Client: I have an antibody Fv, VH paired with VL, designed against a restriction endonuclease. Numbering is sequential along each chain as shown.
Target: MLNLHPQNAYQFYRAFILQSSQKKAKIYKTYGFTMQGSVSSKDWEVFAAILLNDRANSMGGADLMHYEVKSAVIGGNFEYQYHRHQGLTKLANDQAVDHIFVARNEAYTQIEVWLVPRVKLQTTFDRWLPELQKNYQTADRQRFRRSVTYSFVKTQGILLLNITAGKLAYAPTSIAPMD
Starting design: VH: DVQLQESGPSLVKPSQTLSLTCSVTGDSITNRYWSWIRKFPGNRLEYMGYVDTDGDTFYNPSLKSRISITRDTSKNQYYLDLNSVTTEDTATYYCANLDLDYWGQGTLVTVSA VL: DIVLTQSPATLSVTPGNSVSLSCRASQSIRYVLHWYQQKSHESPRLLIKYANLLQSGIPSRFSGSGSGTDFTLSINSVETEDFGMYFCQQSIRKNRTFGGGTKLEIK

Here is the predicted structure of the unmutated complex.
Amino acid sequence: MLNLHPQNAYQFYRAFILQSSQKKAKIYKTYGFTMQGSVSSKDWEVFAAILLNDRANSMGGADLMHYEVKSAVIGGNFEYQYHRHQGLTKLANDQAVDHIFVARNEAYTQIEVWLVPRVKLQTTFDRWLPELQKNYQTADRQRFRRSVTYSFVKTQGILLLNITAGKLAYAPTSIAPMD
Amino acid sequence: DVQLQESGPSLVKPSQTLSLTCSVTGDSITNRYWSWIRKFPGNRLEYMGYVDTDGDTFYNPSLKSRISITRDTSKNQYYLDLNSVTTEDTATYYCANLDLDYWGQGTLVTVSA
Amino acid sequence: DIVLTQSPATLSVTPGNSVSLSCRASQSIRYVLHWYQQKSHESPRLLIKYANLLQSGIPSRFSGSGSGTDFTLSINSVETEDFGMYFCQQSIRKNRTFGGGTKLEIK
Repeated sequence: MLNLHPQNAYQFYRAFILQSSQKKAKIYKTYGFTMQGSVSSKDWEVFAAILLNDRANSMGGADLMHYEVKSAVIGGNFEYQYHRHQGLTKLANDQAVDHIFVARNEAYTQIEVWLVPRVKLQTTFDRWLPELQKNYQTADRQRFRRSVTYSFVKTQGILLLNITAGKLAYAPTSIAPMD
Repeated sequence: DVQLQESGPSLVKPSQTLSLTCSVTGDSITNRYWSWIRKFPGNRLEYMGYVDTDGDTFYNPSLKSRISITRDTSKNQYYLDLNSVTTEDTATYYCANLDLDYWGQGTLVTVSA
Repeated sequence: DIVLTQSPATLSVTPGNSVSLSCRASQSIRYVLHWYQQKSHESPRLLIKYANLLQSGIPSRFSGSGSGTDFTLSINSVETEDFGMYFCQQSIRKNRTFGGGTKLEIK
């Protein structure tokens, strides 16, 4: 059984994601900015860590001790970047953990949190590995970017949490064992 | 085309600070992560730490209270300071990039009274 | 820390013969294992990156294999210039660690 802490995660979301975004929205609109990108990747990492009772990974590698965390707009793509020099190491670490995907709307009032077990991503990473190895061997190797689609995440993932209109809509405290 | 050269004293007394300089040519020091490694008598290699492109550092936990890695971007140099040395710190010290494919020639530092 | 154990400690070989050097990790490092050669009075020289990626300028008689915890450096038809120390090194963690080395010497 995977144990979840949705109420604790919701308190962080309400205080530091929802309320923060609502406070910013009027000022952003006044000066012609959208809300896109106003919540940092670290906030999503902390949100996921609270939900899963995990911790930041002090040893290098994945974002958390047991998970990689990605976020995107609902219906969008979740991006993986493999930088010059460390990309093959990052890909090795991504293959060793399960992945958490946070999909949200522009206003941060709708949140979906998905778990995709690493075995479901193995074919994807197997395809990326030779492409990344080739990128290291050729010129123009600044960055290597790949993505996982929202459709793939919905098809292969397990929903852990759903927030609708800023309120918990699906918030189990445990999920059946992963295969 | 990247070249690294260690410089500093070859003899340091116990309890003093070991201070080494690595001079880098062929690239800007701000473009890469830069490392210090040492090789003890008996051929044991130890990774000591690095400084990243933003100037932030990682240190080997066994050295964390004694080690400092800094850089001077205007001189294209980075530095090792190792405090409170003992005879067990006698080693050949190397500077290198993070991927450890560019190495300096190494400098032997003896810690002796 | 991830411990890398190299064996044998010393390997005596007649030039022209082939050898294999072993590196074992205390936990899985997947493919993030690198091989170095160090001759007397020289700095370490990177031979193989990420278990099996032969570096530019390294003779094709060198090859690497393995994943997870067990890795091998192979030298096909050893030449006199190949004698020296060989080290494995992992970088899957920030704290990189080296194996204890294998000395390749003339029989």
How does the starting design sit on its target?

Consultant: It straddles a helical patch (L88, T89, L91, A92, N93, Q95, A96, L129 and Q133) and neighbouring loops (S58, M59, G60, H85 and Q86). Both the structures and the outcomes I describe are computed, not measured, and real binding may differ.

In the model, the light chain covers most of the helical surface. In its first loop, L:R30 lies against target A92 and Q95 and hydrogen-bonds to Q95. L:Y31 nestles among L88, A92 and L129, with side-chain hydrogen bonds to the backbone of L88 and A92, while L:V32 meets T89. In the second loop, L:Y50 contacts L88 and T89 and hydrogen-bonds to T89. In the third, L:R93 rests on M59, and L:K94 contacts G60 and pairs backbone to backbone with M59. The heavy chain adds H:L98 against Q86 and H:D99 hydrogen-bonded to H85. H:R32 sits near target R84, a like charge.

Client: Take L:R30Y first. What does the arginine do, and what happens when tyrosine replaces it?

Consultant: The arginine offers a long, charged side chain to A92 and Q95, with a hydrogen bond to Q95. The edit is predicted to strengthen binding, so L:Y30 enters the template. The tyrosine gives up that hydrogen bond but lies against A92, Q95 and A96. Removing a positive charge close to target R118 may be part of the benefit.

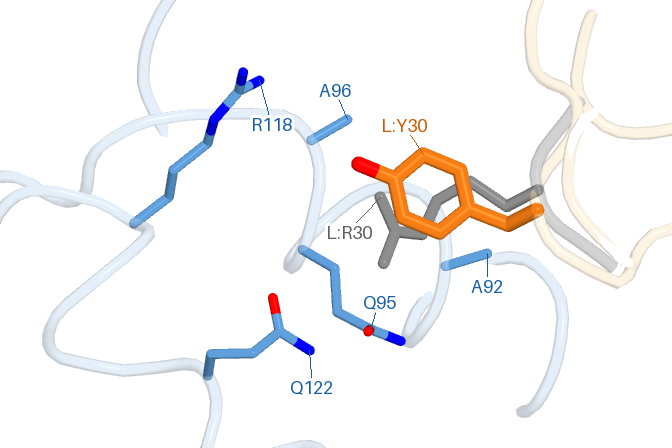
L:R30Y beside target A92, Q95, A96, R118 and Q122, with the old side chain in gray, the new one in orange and the target's residues in blue. Here and below, any dashes link polar atoms that lie close in one sampled model; some don't hold up in repeat predictions, and the text doesn't count them.

Client: Does that position need an aromatic ring? Consider L:Y30V.

Consultant: L:Y30 touches A92, Q95 and A96, and valine is much smaller. Predicted binding is about the same, and the template keeps tyrosine. Valine retains only the A92 contact, so the contacts alone don't explain why so little changes. Both side chains are uncharged, which may matter more here than the ring.

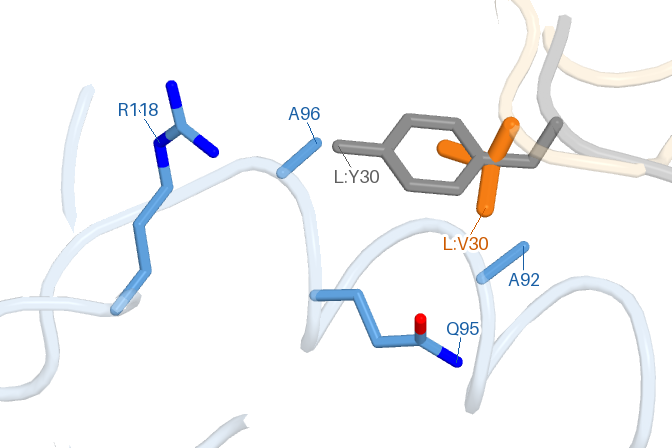
L:Y30V beside target A92, Q95, A96 and R118.

Client: Next, three light-chain edits at once, one in each loop: L:Y30F+Y50I+K94Y.

Consultant: L:Y30 has the contacts just described. L:Y50 touches L88 and T89 and hydrogen-bonds to T89. L:K94 lies along M59 and G60, with its backbone paired to that of M59. The combination is a far poorer predicted binder and is not adopted. The model gives no reliable placement for the edited binder, so new contacts can't be read. Isoleucine cannot replace the hydrogen bond of L:Y50's side chain, which may contribute, but the trial cannot divide the blame among the edits.

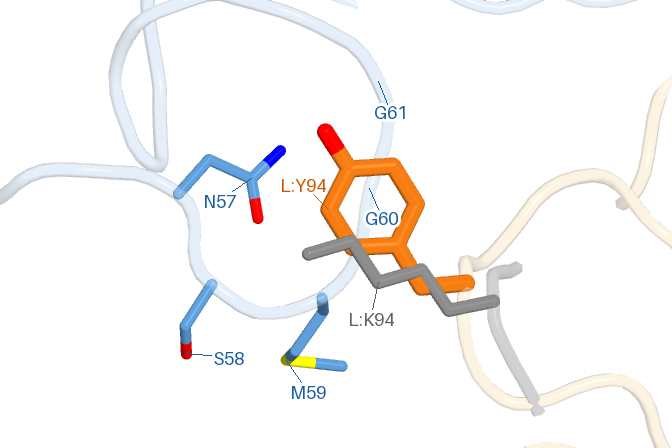
L:K94Y, one of the three edits, beside target N57, S58, M59, G60 and G61.

Client: Then isolate the second loop. What about L:Y50G?

Consultant: This removes the whole side chain that meets L88 and T89, including its hydrogen bond to T89. Predicted binding is far weaker, and the template stays as it is. Again the model finds no dependable pose. Glycine has no side chain with which to replace either the contact surface or the hydrogen bond, a likely reason for the drop.

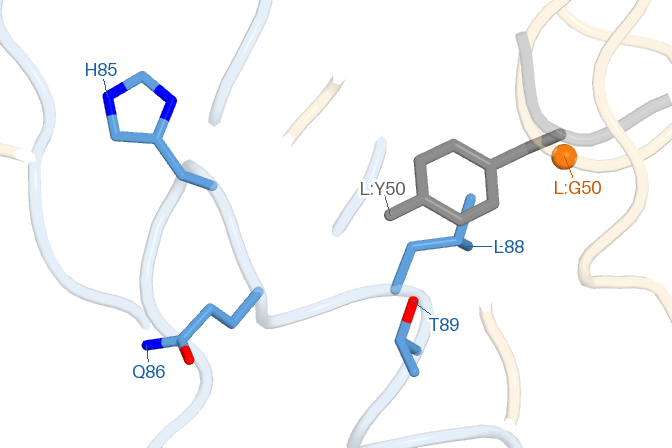
L:Y50G beside target H85, Q86, L88 and T89.

Client: Back to the first loop: L:Y31T keeps a hydroxyl but loses the ring. Is that enough?

Consultant: L:Y31 fills the space beside L88, A92 and L129 and hydrogen-bonds to the backbone of L88 and A92. With threonine, the design is far inferior by the score, so L:Y31 is retained. No trustworthy arrangement emerges from which to read threonine's contacts. Its smaller side chain probably cannot cover the same nonpolar surface.

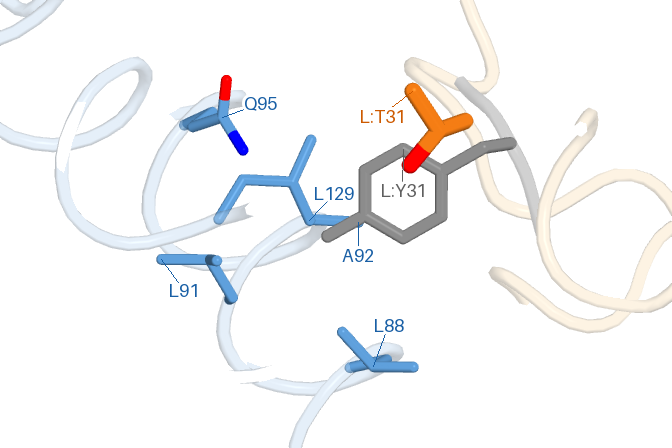
L:Y31T beside target L88, L91, A92, Q95 and L129.

Client: Glycine at position 50 has no side chain at all. Would a polar one, L:Y50Q, do better?

Consultant: The residue at stake is again the tyrosine that touches L88 and T89 and hydrogen-bonds to T89. Glutamine is predicted to weaken binding greatly, and the edit is dropped. The model cannot place this version confidently either. Glutamine can form hydrogen bonds but lacks an aromatic ring, so polarity alone probably doesn't suffice beside L88.

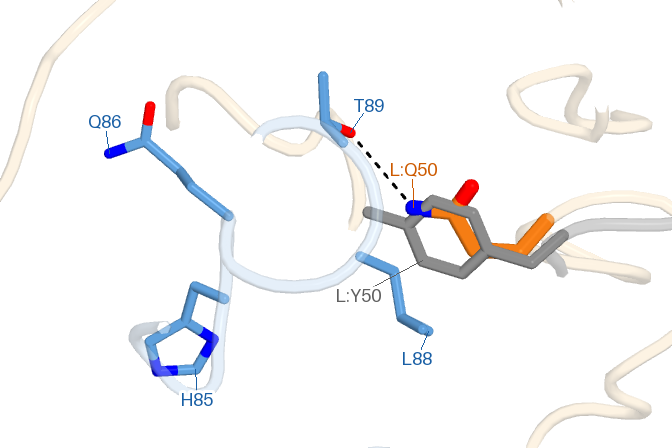
L:Y50Q beside target H85, Q86, L88 and T89.

Client: Now the third light-chain loop. L:I92F exchanges one nonpolar side chain for a larger, aromatic one.

Consultant: L:I92 makes only slight contact with T89, A92 and N93. The edited design is superior by the score, and L:F92 joins L:Y30 in the template. Phenylalanine lies more fully against A92, N93 and A96, and the backbone of residue 92 hydrogen-bonds to N93. The larger nonpolar surface likely suits the two alanines.

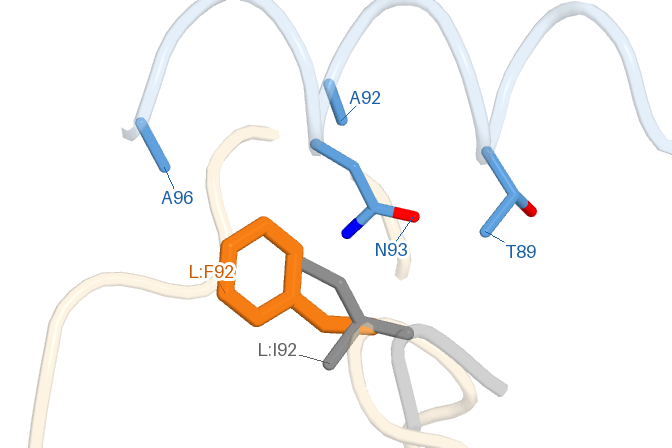
L:I92F beside target T89, A92, N93 and A96.

Client: What about the edge of the second loop, with L:L53N?

Consultant: L:L53 makes only marginal contact with L88 and Q133. Swapping it for asparagine leaves predicted binding essentially unchanged, and the template keeps leucine. Asparagine has no lasting contact with the target. Since leucine contributes so little contact, there is probably little to lose.

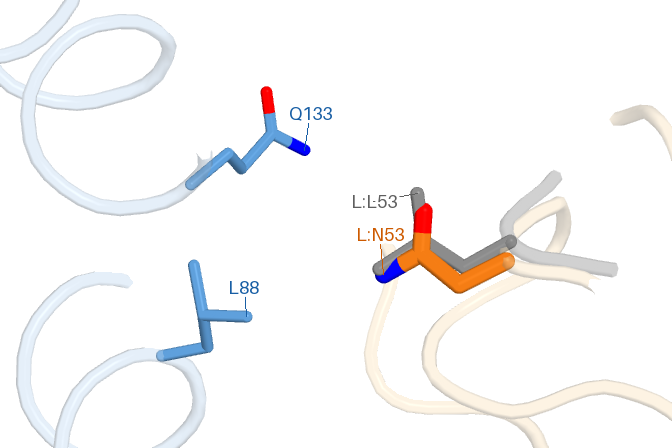
L:L53N beside target L88 and Q133.

Client: L:Y31F removes just the hydroxyl and leaves the ring. How much does the hydroxyl matter?

Consultant: In the template, L:Y31 combines contact with L88, A92 and L129 and side-chain hydrogen bonds to the backbone of L88 and A92. Phenylalanine makes a poorer predicted binder, so the tyrosine stays. The ring still meets all three target residues, but the hydrogen bonds are gone. Their loss is the likeliest reason, as the nonpolar contacts persist.

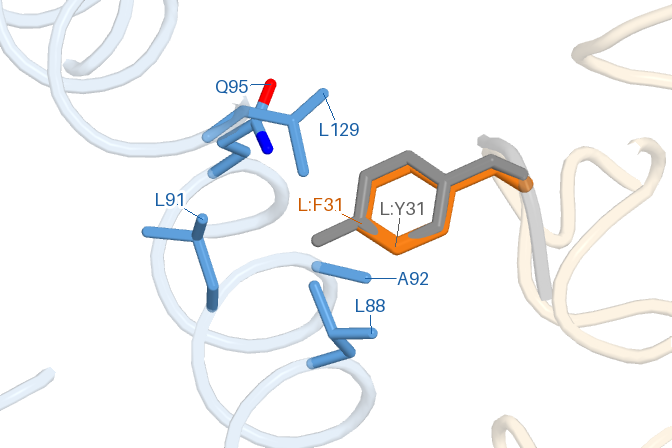
L:Y31F beside target L88, L91, A92, Q95 and L129.

Client: Here is a mixed set: H:L98V+L:Y50W+L:S91V.

Consultant: H:L98 sits against Q86, L:Y50 touches L88 and hydrogen-bonds to T89, and L:S91 only grazes T89. Together, the edits are predicted to weaken binding severely, and none is carried forward. Valine at H:98 has just a trace of contact with Q86. Tryptophan still meets L88 but loses the hydrogen bond to T89, and L:V91 does no more than the serine did. L:R96 gains a hydrogen bond to Q86, evidently without rescuing the score. Losing the T89 bond may matter, though the edits are not separated.

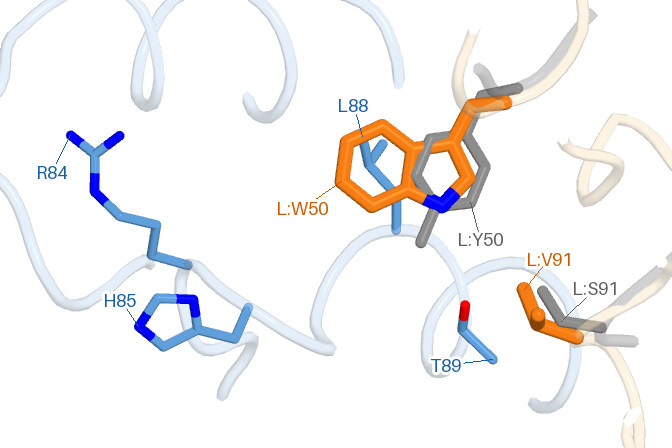
L:Y50W+S91V, two of the three edits, beside target R84, H85, L88 and T89.

Client: With L:F92 now in place, does arginine become acceptable again at position 30? That is L:Y30R.

Consultant: L:Y30 now contacts A92, Q95 and A96 and hydrogen-bonds to R118 and to the backbone of Q95. Predicted binding is weaker with arginine, and L:Y30 remains. Arginine keeps A92 and Q95, with a hydrogen bond to Q95, but loses A96 and the bond to R118. Two positive charges near each other are a plausible cause.

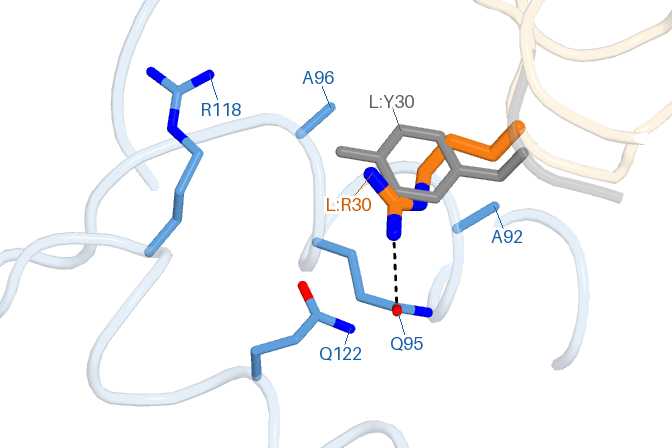
L:Y30R beside target A92, Q95, A96, R118 and Q122.

Client: Next, three edits that make the binder more acidic: H:Y33D+H:D99E+L:R93E.

Consultant: H:Y33, in the first heavy-chain loop, has no stable contact. H:D99, in the third, hydrogen-bonds to Q86, and L:R93 lies against M59. The set is a better predicted binder, and all three edits enter the template. H:E99 keeps the bond to Q86 and also rests against H85. H:D33 still makes no lasting contact, and L:E93 has only a faint touch on M59. Glutamate's extra length may help at H:99, but the edits come as a group, so none can claim the gain.

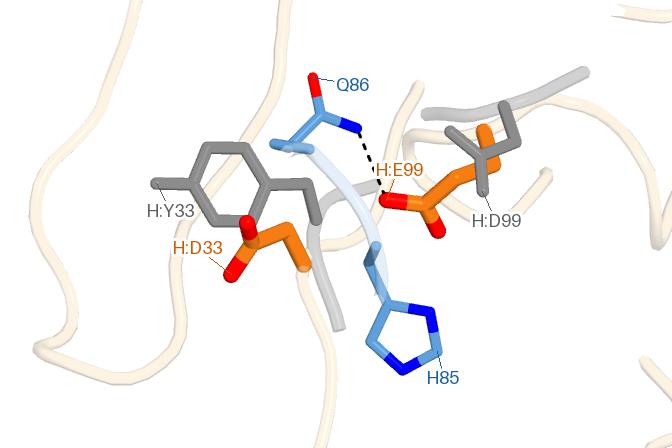
H:Y33D+D99E, two of the three edits, beside target H85 and Q86.

Client: Return to L:Y31. Could a small amide, L:Y31N, replace the tyrosine?

Consultant: The tyrosine still contacts L88, A92 and L129 and bonds to the backbone of L88 and A92. Asparagine is inferior by the score, and the template does not change. It makes only light contact with A92, L129 and Q133, and the hydrogen bonds disappear. Being polar is probably not enough when the side chain is this small.

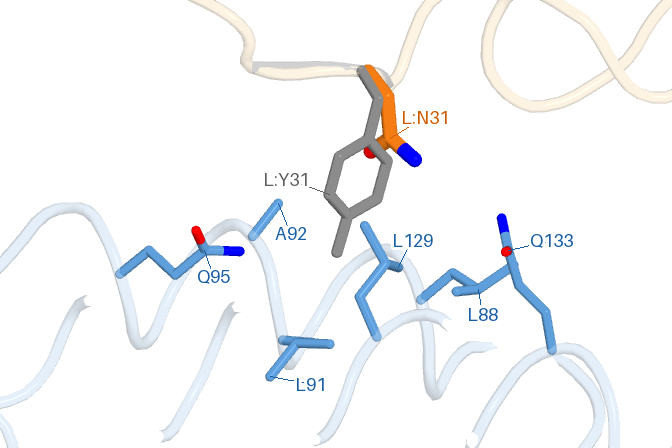
L:Y31N beside target L88, L91, A92, Q95, L129 and Q133.

Client: And L:Y31S, which is smaller still but has a hydroxyl?

Consultant: The same tyrosine contacts and backbone hydrogen bonds are at stake. Serine is predicted to weaken binding, so L:Y31 is kept. No stable target contact remains at this position. The hydroxyl probably needs the reach and bulk of tyrosine's ring to be useful here.

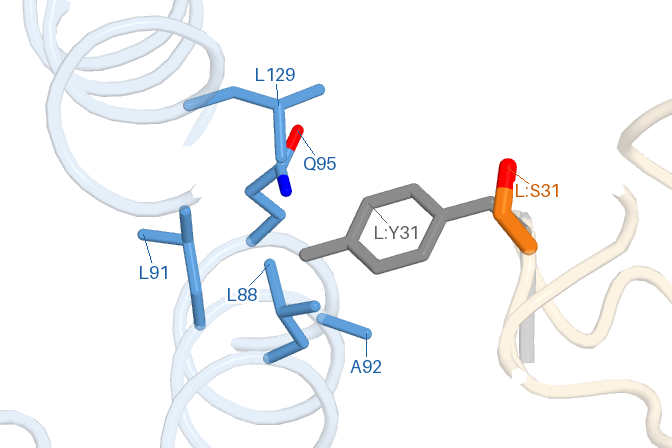
L:Y31S beside target L88, L91, A92, Q95 and L129.

Client: What if L:L53 loses its side chain altogether, as L:L53G?

Consultant: The leucine has only its slight contact with L88 and Q133 to give up. The score barely distinguishes the two versions, and leucine stays in the template. Glycine makes no lasting target contact, which again suggests that this side chain matters little.

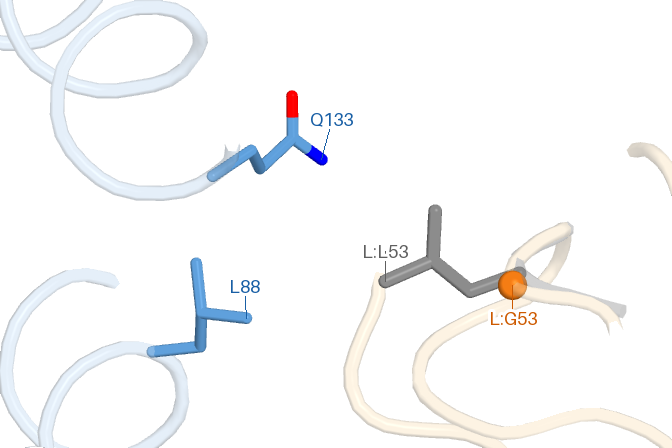
L:L53G beside target L88 and Q133.

Client: Which design comes out best overall, and what does it carry?

Consultant: The best is the template with L:R30Y, L:I92F and H:Y33D+H:D99E+L:R93E. It is a far better predicted binder than the starting design, and the model is confident of its interface.
Final design: VH: DVQLQESGPSLVKPSQTLSLTCSVTGDSITNRDWSWIRKFPGNRLEYMGYVDTDGDTFYNPSLKSRISITRDTSKNQYYLDLNSVTTEDTATYYCANLELDYWGQGTLVTVSA VL: DIVLTQSPATLSVTPGNSVSLSCRASQSIYYVLHWYQQKSHESPRLLIKYANLLQSGIPSRFSGSGSGTDFTLSINSVETEDFGMYFCQQSFEKNRTFGGGTKLEIK

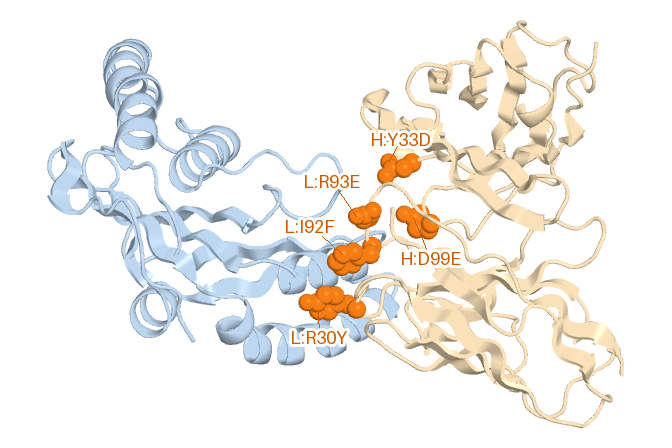
The whole final complex, with the target in pale blue, the binder in pale orange and the side chains that differ from the start as orange spheres.

Client: What, then, does this target want from a binder?

Consultant: The predictions favor a light chain that covers the helical patch with aromatic side chains, some of which also hydrogen-bond. L:Y31 is the clearest case: it needs both ring and hydroxyl, and F, T, N and S all score worse. At L:50, tyrosine's contact with L88 and bond to T89 are favored. Glycine and glutamine fail there on their own, while isoleucine and tryptophan appear only in losing combinations.

At L:30, an uncharged side chain is favored over arginine near R118, and tyrosine and valine score alike. At L:92, a large aromatic side chain suits A92 and A96 better than isoleucine. L:53 is tolerant, so it offers little leverage.

Around the loops, L:K94 pairs with M59, H:L98 covers Q86, and H:E99 reaches H85 and Q86. Keeping them is sensible, but their edits are tested only in groups, so their separate value is uncertain. The same caution applies to H:D33 and L:E93. Above all, the predictions advise against shrinking L:Y31 or L:Y50, or restoring the positive charge at L:30.